The target is the cyclin N-terminal domain of PHO85 cyclin-9 from Saccharomyces cerevisiae.

Target sequence: EMIQFLATSTASIIKIRENNNPIQGCRPPDLSIFIKNVVIQSNVQTPTLMATSVYLNKLKSVIPKNVYGINTTRHRIFLGCLILAAKTLNDSSPWNKHWTTYTEGLLRIREVNTIERELLEYLNWDVR

The binder is a 67-residue minibinder with two helices.

Starting sequence: DSREERRKEKRRAILTSFFLQFIVLFTEFYRRKAAKVGGEDREELFKEYERMLSSYVGSFIQAIKGV

This is the structural model for those sequences.
Amino acid sequence: EMIQFLATSTASIIKIRENNNPIQGCRPPDLSIFIKNVVIQSNVQTPTLMATSVYLNKLKSVIPKNVYGINTTRHRIFLGCLILAAKTLNDSSPWNKHWTTYTEGLLRIREVNTIERELLEYLNWDVR
Amino acid sequence: DSREERRKEKRRAILTSFFLQFIVLFTEFYRRKAAKVGGEDREELFKEYERMLSSYVGSFIQAIKGV
Repeated sequence: EMIQFLATSTASIIKIRENNNPIQGCRPPDLSIFIKNVVIQSNVQTPTLMATSVYLNKLKSVIPKNVYGINTTRHRIFLGCLILAAKTLNDSSPWNKHWTTYTEGLLRIREVNTIERELLEYLNWDVR
Repeated sequence: DSREERRKEKRRAILTSFFLQFIVLFTEFYRRKAAKVGGEDREELFKEYERMLSSYVGSFIQAIKGV
């Protein structure tokens, strides 16, 4: 329902380059499971999830159709949109350090900071 | 305080904008699911959509009241 809706929305944003050499280091969890776990652990409220879906849709409209991601690109996109939504709607949103904890080791603090900055550039700082 | 009233009004407008955009996207999601099935399965999807929509309207109303 909400998790499936968010997973479908995220997956539609970008195509993933087929991995013909599935070695290492880039074996992320299933996207729906990742989204569910992050949402549960972050304890964000429904309005934040609604805003996340709006940001996902805005991003979909600006990413070129011929751009491909890697195995973790969809996970990174969702987390970035969720963080932006939480910070927009909640004066006391978690620190980026805590967001890395919710990814259960998938992303480190430096990666989370980079994701946030890159998403703001794609959205032209229009996160209202 | 008029500054506080303006801040609350801006926040309500932000929440409302997110909610209305979300509703459009959420409705399209269910419409696409319904197009892939027929008969009793489609009726079950409409019942699920109505139930979820009612819940989300309630969540939005609570968020507006909390501003």

The site is mostly helical. It includes a patch around target Met2, Phe5 and Thr8, beside the acidic Glu1, and a largely nonpolar stretch with Thr46, Pro47, Met50, Ala51, Val54 and Tyr55. Target Thr88, Leu89 and the loop residue Arg128 extend this surface.

All structures and binding outcomes here, however believable, are computed rather than measured. Each trial is compared with the template, the best design up to that point, and every substitution is in the binder.

## Trial 1

Problem: How does the starting design fare with F18L and F29Y in helix 1 and F60M in helix 2?

Solution: It ranks about the same, so the template stays. Binder Phe18 reaches target Ala51, Val54, Tyr55, Thr88, Leu89 and Arg128, whereas the smaller leucine keeps only Val54 and Arg128. Binder Tyr29 holds target Phe5 and Thr8 but drops Gln4, and position 60 has no steady contact either way. The broad reach of the ring at 18 appears dispensable.

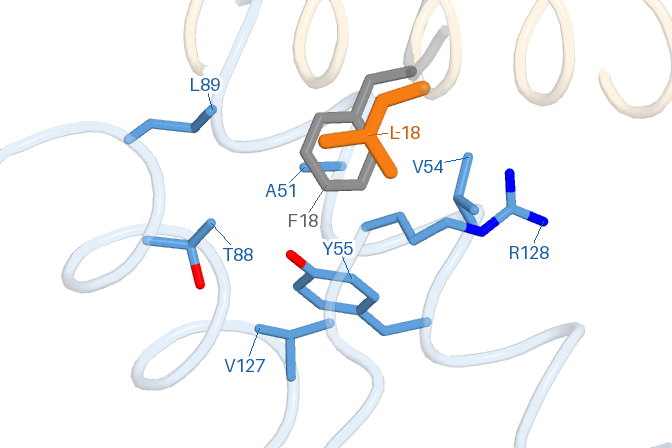
F18L, with the old side chain gray and the new one orange, among target residues in blue, including Ala51, Val54, Tyr55 and Arg128. Only one of the repeated predictions is pictured each time, with dashes for its possible hydrogen bonds; some don't hold up in repeat predictions, and the text doesn't count them.

## Trial 2

Problem: What follows from I14L, L25N and F29Y, all in helix 1?

Solution: The ranking hardly moves, and none is kept. Binder Leu14 rests against target Leu89 and Arg128, where isoleucine only grazed Leu89. Binder Asn25 trades leucine's packing on target Phe5 and Asn57 for a hydrogen bond to Asn57, and binder Tyr29 again lets go of target Gln4. Gains and losses may cancel.

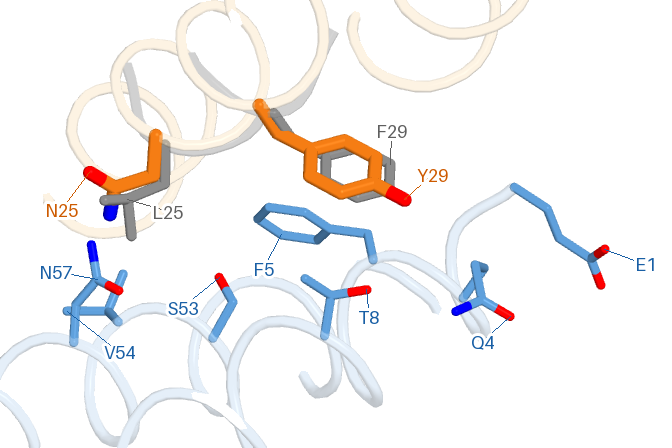
F29Y and L25N beside target Phe5, Thr8, Val54 and Asn57.

## Trial 3

Problem: Where do R11M, F18L and F60M together place the design?

Solution: It ranks better and becomes the template. In helix 1, binder Met11 replaces arginine's hydrogen bond to the backbone of target Leu89 with packing against that residue. Binder Leu18 sits on target Ala51 and Val54, and binder Met60 now reaches target Pro47. Matching nonpolar side chains to nonpolar surface plausibly helps, though no single substitution can be credited.

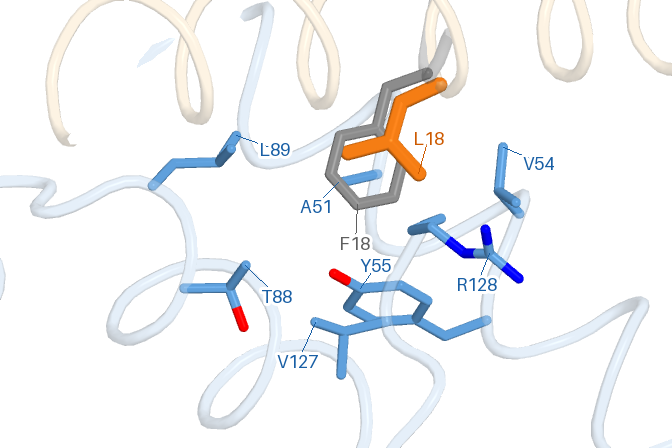
F18L with target Ala51, Val54, Tyr55 and Leu89.

## Trial 4

Problem: What is the effect of F19Y in helix 1 with Y56R and M60W in helix 2?

Solution: The variant ranks far worse and is dropped. In the template, binder Phe19 meets target Met50, binder Tyr56 covers target Met2, Thr46 and Met50, and binder Met60 meets target Pro47. The variant cannot be placed reliably, so its contacts are unknown. Added charge or bulk may suit this mostly nonpolar patch poorly.

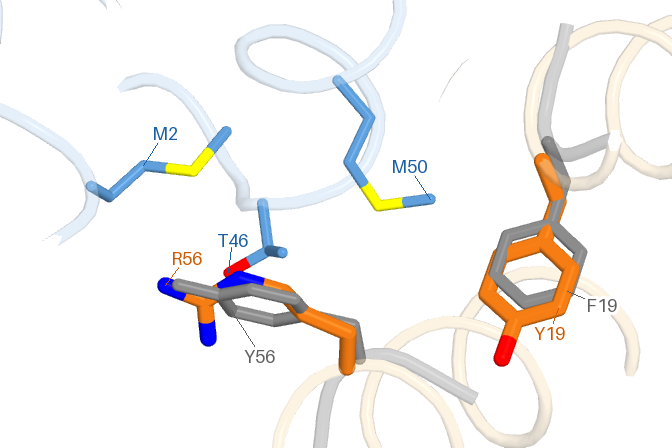
Y56R and F19Y with target Met2, Thr46 and Met50.

## Trial 5

Problem: Do Q21E and F29H in helix 1, with M52N in helix 2, shift the ranking?

Solution: It stays about level, and the template stands. Binder Glu21 remains on target Val54 and swaps a hydrogen bond to the Arg128 backbone for a salt bridge with target Lys58. Binder His29 keeps only target Phe5, and binder Asn52 scarcely reaches target Glu1. The new charge pair may offset the thinner packing.

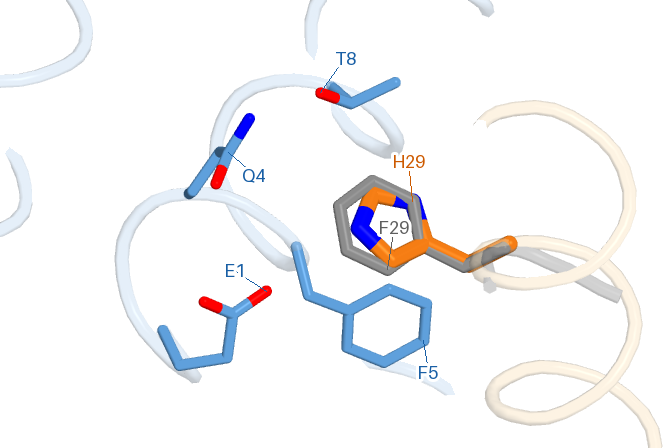
F29H near target Glu1, Gln4, Phe5 and Thr8.

## Trial 6

Problem: How does the template respond to Q21L, F29L and R32Q in helix 1?

Solution: The result ranks far worse and is set aside. No trustworthy binding arrangement emerges. Leucine cannot form binder Gln21's hydrogen bond to the backbone of target Arg128, and at 29 it lacks the ring that covered target Gln4, Phe5 and Thr8. Either loss could matter, while binder Arg32 has no steady contact to lose.

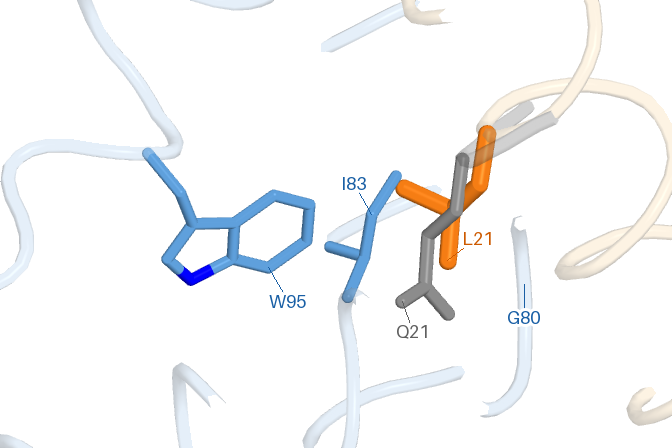
Q21L, with the old binder laid onto the new pose, near target Gly80, Ile83 and Trp95.

## Trial 7

Problem: What happens with M11K and F29N in helix 1 and A63V in helix 2?

Solution: This combination ranks far worse, leaving the template in place. Binder Lys11 largely loses methionine's contact with target Leu89, and binder Asn29 retains target Phe5 but not Gln4 or Thr8. Binder Val63 meets target Pro47 as alanine did. The two polar replacements for nonpolar side chains are the likelier causes.

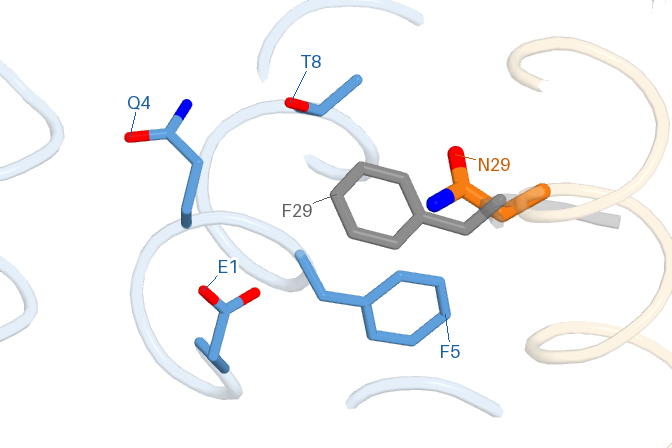
F29N beside target Gln4, Phe5 and Thr8.

## Trial 8

Problem: How do F19L, F29Y and M52N compare with the template?

Solution: The design ranks better, and all three carry forward. Binder Leu19 draws back from target Met50, binder Tyr29 lies on target Phe5 and Thr8, and binder Asn52 keeps methionine's contact with target Glu1. Binder Tyr56 loses target Thr46 but gains a hydrogen bond to the backbone of target Met2. That bond, or a polar neighbor for the acidic Glu1, may contribute.

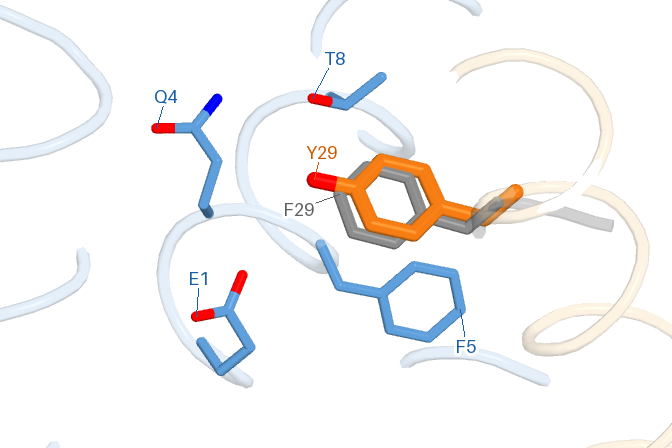
F29Y with target Glu1, Gln4, Phe5 and Thr8.

## Trial 9

Problem: What comes of A13E in helix 1 with E48K and S59E in helix 2?

Solution: The rank is essentially unchanged, and none is adopted. Binder Lys48 turns a like-charge encounter with target Glu1 into a salt bridge, binder Glu59 adds a hydrogen bond to target Thr46, and position 13 has no steady partner. Packing lost elsewhere, on target Met50 and Pro47, may offset these polar gains.

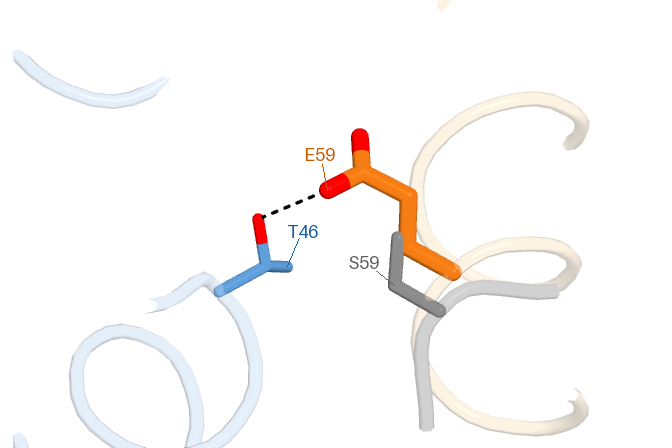
S59E beside target Thr46.

## Trial 10

Problem: Where does a variant with F22I and Y29Q in helix 1 and E48I in helix 2 land?

Solution: It ranks far worse and is discarded. In the template, binder Phe22 spans target Met2, Phe5 and Met50, and binder Tyr29 covers target Phe5 and Thr8. The variant's position on the target is uncertain. Losing both rings probably outweighs any relief from removing binder Glu48's charge near target Glu1.

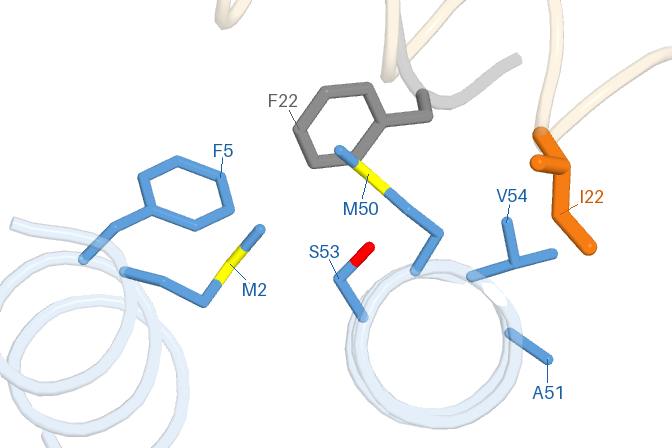
F22I among target Met2, Phe5, Met50 and Val54.

## Trial 11

Problem: What do F26M and Y30K in helix 1 do alongside Y56R?

Solution: The design ranks far worse, so the template holds. The substitutions remove binder Phe26 from target Phe5, binder Tyr30 from its hydrogen bond with target Glu1, and binder Tyr56 from target Met2 and Met50. No dependable pose shows what replaces these contacts. Y56R also appears in trial 4, which makes it a suspect without isolating it.

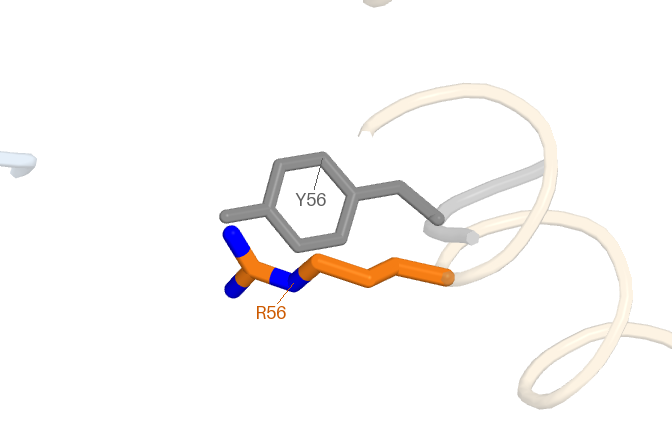
Y56R, with the old binder laid onto the new pose and no target residue close enough to draw.

## Trial 12

Problem: How does D1P, at the binder's N-terminus, fare with I14L and L15M in helix 1?

Solution: The variant ranks slightly better and is the new template. Binder Leu14 reaches target Arg128, where isoleucine had no steady contact, while binder Met15 loosens leucine's contact with target Leu89. Binder Pro1 stays off the interface. The small gain may reflect added packing, including binder Leu18 on target Tyr55 and binder Tyr56 on target Thr46.

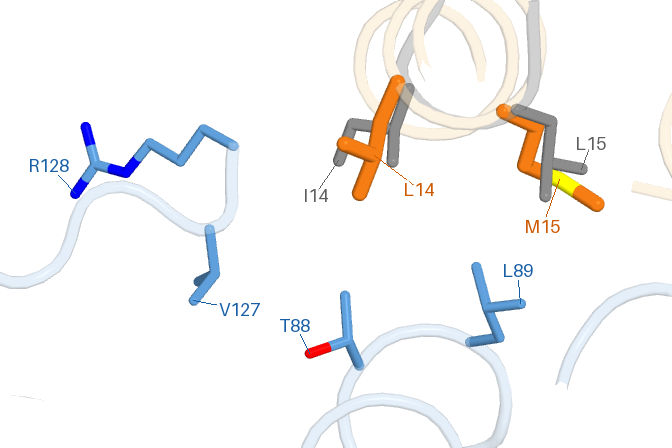
I14L and L15M near target Thr88, Leu89, Val127 and Arg128.

## Trial 13

Problem: What results from A13E and V24I in helix 1, together with S59E?

Solution: The design ranks level with the template, which stays. Binder positions 13 and 24 have no lasting target contact before or after. Binder Glu59 hydrogen-bonds to target Thr46 and binder Arg7 pairs with target Asp91, but binder Arg32 approaches the like-charged target Lys60. These polar changes seem to bring little net benefit.

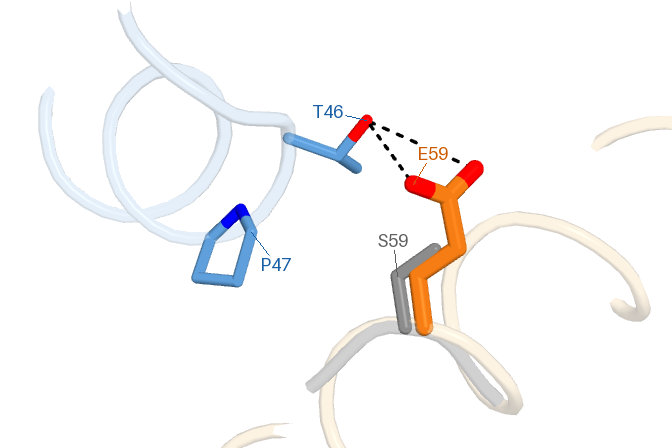
S59E with target Thr46 and Pro47.

## Trial 14

Problem: How do F22V, F26M and S59V affect the ranking?

Solution: The variant ranks far worse and is not kept. Binder Phe22 and Phe26 both lean on target Phe5 in the template, and binder Ser59 touches target Thr46. The new complex is too uncertain to read contacts from. Valine is probably too short to fill the space at 22, although the other substitutions may share responsibility.

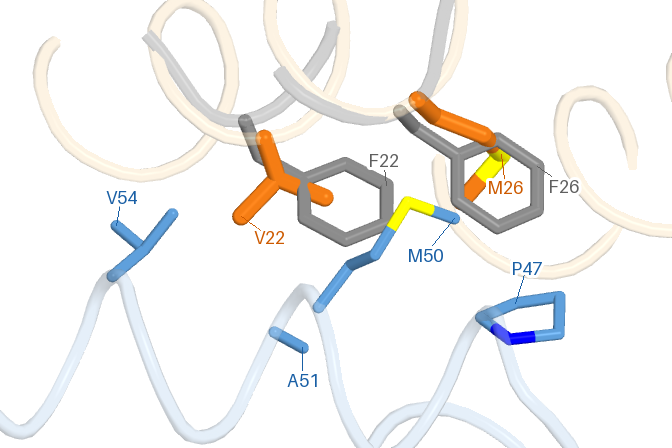
F22V and F26M, with the old binder laid onto the new pose, near target Pro47, Met50, Ala51 and Val54.

## Trial 15

Problem: What is the outcome of Y29E combined with E44A and N52I in helix 2?

Solution: This set ranks far worse, and the template remains. Binder Glu29 still touches target Phe5 but loses tyrosine's packing on target Thr8 and its hydrogen bond to target Glu1. Binder Ile52 stays against Glu1, and position 44 has no steady contact. Replacing a ring with a negative charge near an acidic target residue is a plausible cause.

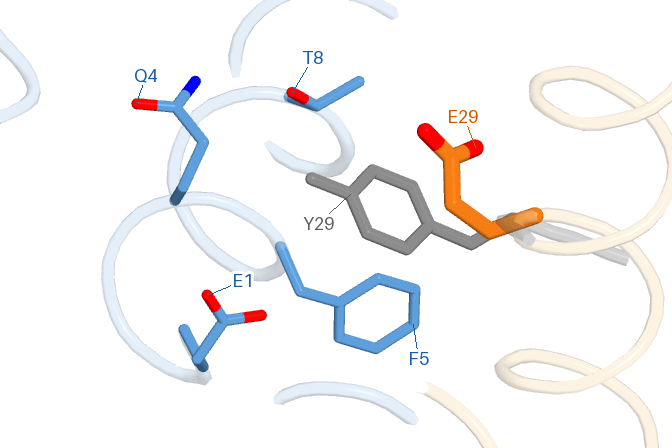
Y29E near target Glu1, Phe5 and Thr8.

## Trial 16

Problem: Do M11L, M15L and S59A move the design up or down?

Solution: It ranks about the same, and none carries forward. Binder Leu11 only brushes target Leu89, much as methionine did, while binder Leu15 regains fuller contact there. Binder Ala59 meets target Thr46 as serine did, suggesting that the hydroxyl is unnecessary. Some packing on target Arg128 and Tyr55 slips elsewhere.

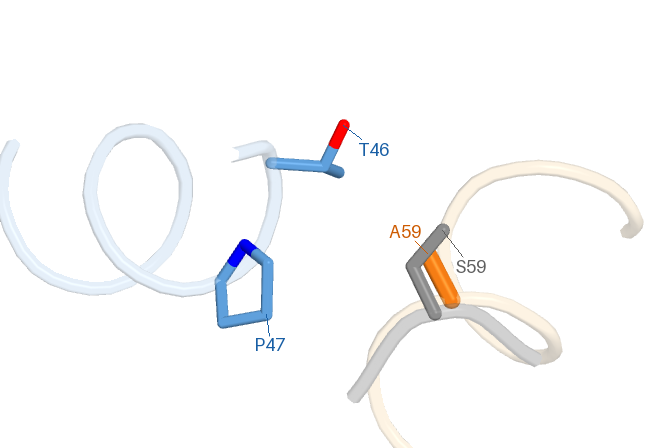
S59A beside target Thr46 and Pro47.

## Trial 17

Problem: Where do L14Y, L18Q and F22W, all in helix 1, leave the design?

Solution: It ranks worse, so the template is retained. Binder Tyr14 adds a hydrogen bond to target Tyr55 and packing on target Thr88 and Leu89. However, binder Gln18 loses target Ala51 and Tyr55, and binder Trp22 loses target Phe5. A polar group at 18 or an oversized ring at 22 may cost more than position 14 gains.

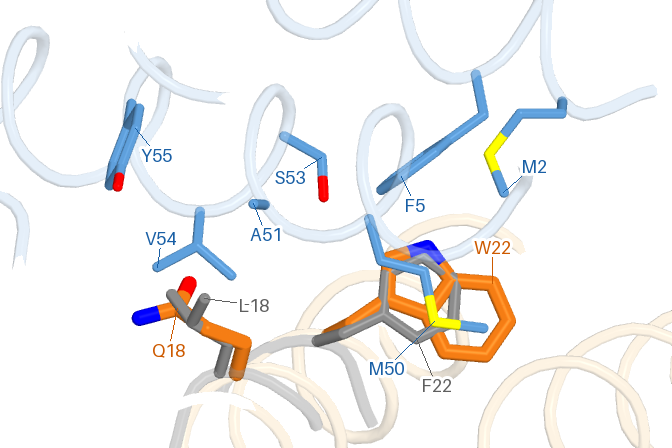
F22W and L18Q among target Met2, Phe5, Met50, Ala51, Val54 and Tyr55.

## Trial 18

Problem: What does R31K in helix 1 do together with E48K and S59E?

Solution: The ranking shows no real change, and the template stays. Binder position 31 remains off the interface. Binder Lys48 removes the like charge near target Glu1 but hardly reaches that residue, and binder Glu59 again bonds to target Thr46. Such polar contacts may gain little because water competes for them.

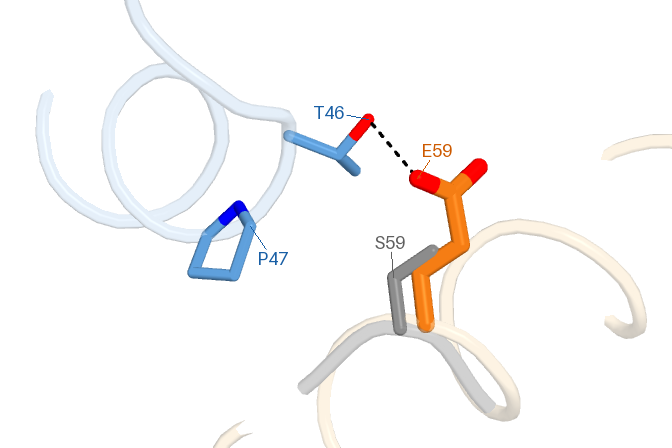
S59E near target Thr46 and Pro47.

## Trial 19

Problem: How does the template fare with R42K, S59E and A63V in helix 2?

Solution: The two designs rank about equally, so nothing is adopted. Binder position 42 has no steady contact, binder Glu59 repeats its bond to target Thr46, and binder Val63 takes alanine's place on target Pro47. Since A63V is tolerated here, M11K or F29N more likely explains trial 7.

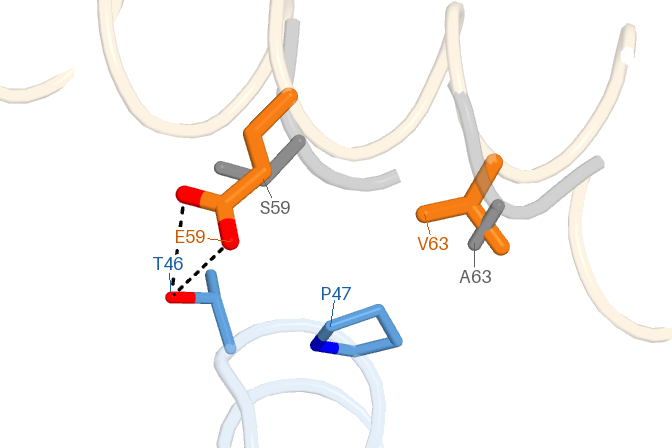
S59E and A63V with target Thr46 and Pro47.

## The final design

The best design is the template from trial 12, which ranks far better than the start and has a confidently predicted interface. It carries D1P, R11M, I14L, L15M, F18L, F19L, F29Y, M52N and F60M.

Final sequence: PSREERRKEKMRALMTSLLLQFIVLFTEYYRRKAAKVGGEDREELFKEYERNLSSYVGSMIQAIKGV

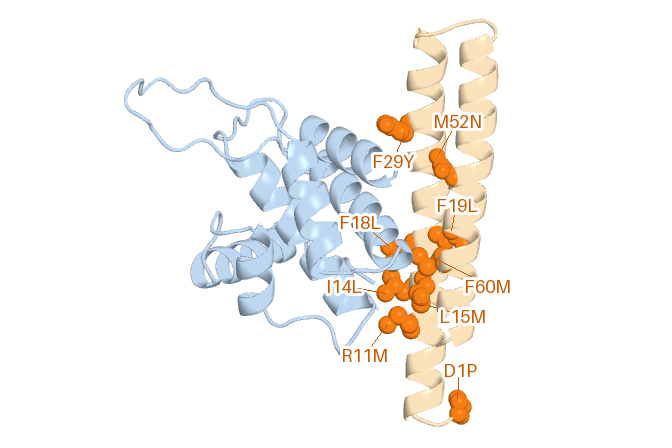
The whole final complex, with the target pale blue, the binder pale orange and the side chains that differ from the start as orange spheres.

## What the target wants

Because substitutions come in groups, the preference at each position is an inference. The predictions favor an aromatic core of binder Phe22, Phe26, Tyr29 and Tyr56 over target Met2, Phe5, Thr8 and Met50. Position 22 does best with phenylalanine. Position 29 accepts phenylalanine, tyrosine or histidine, and tyrosine can also hydrogen-bond to target Glu1. At 56, tyrosine supplies both packing and a bond to the backbone of target Met2.

Around this core, the predictions favor medium-sized nonpolar side chains: binder Leu18 on target Ala51, Val54 and Tyr55, binder Leu14 on target Arg128, and binder Met60 on target Pro47 and Met50. Binder positions 48, 59 and 63 are more permissive, and added salt bridges or hydrogen bonds at 21, 48 and 59 bring no clear gain in predicted binding.

The changes to avoid are those found in the poorly ranked variants, chiefly a smaller or larger side chain at binder position 22, loss of the ring at 26 or 29, and arginine at 56. With less evidence, the predictions also disfavor lysine at 11 and glutamine at 18, where the binder faces nonpolar target surface.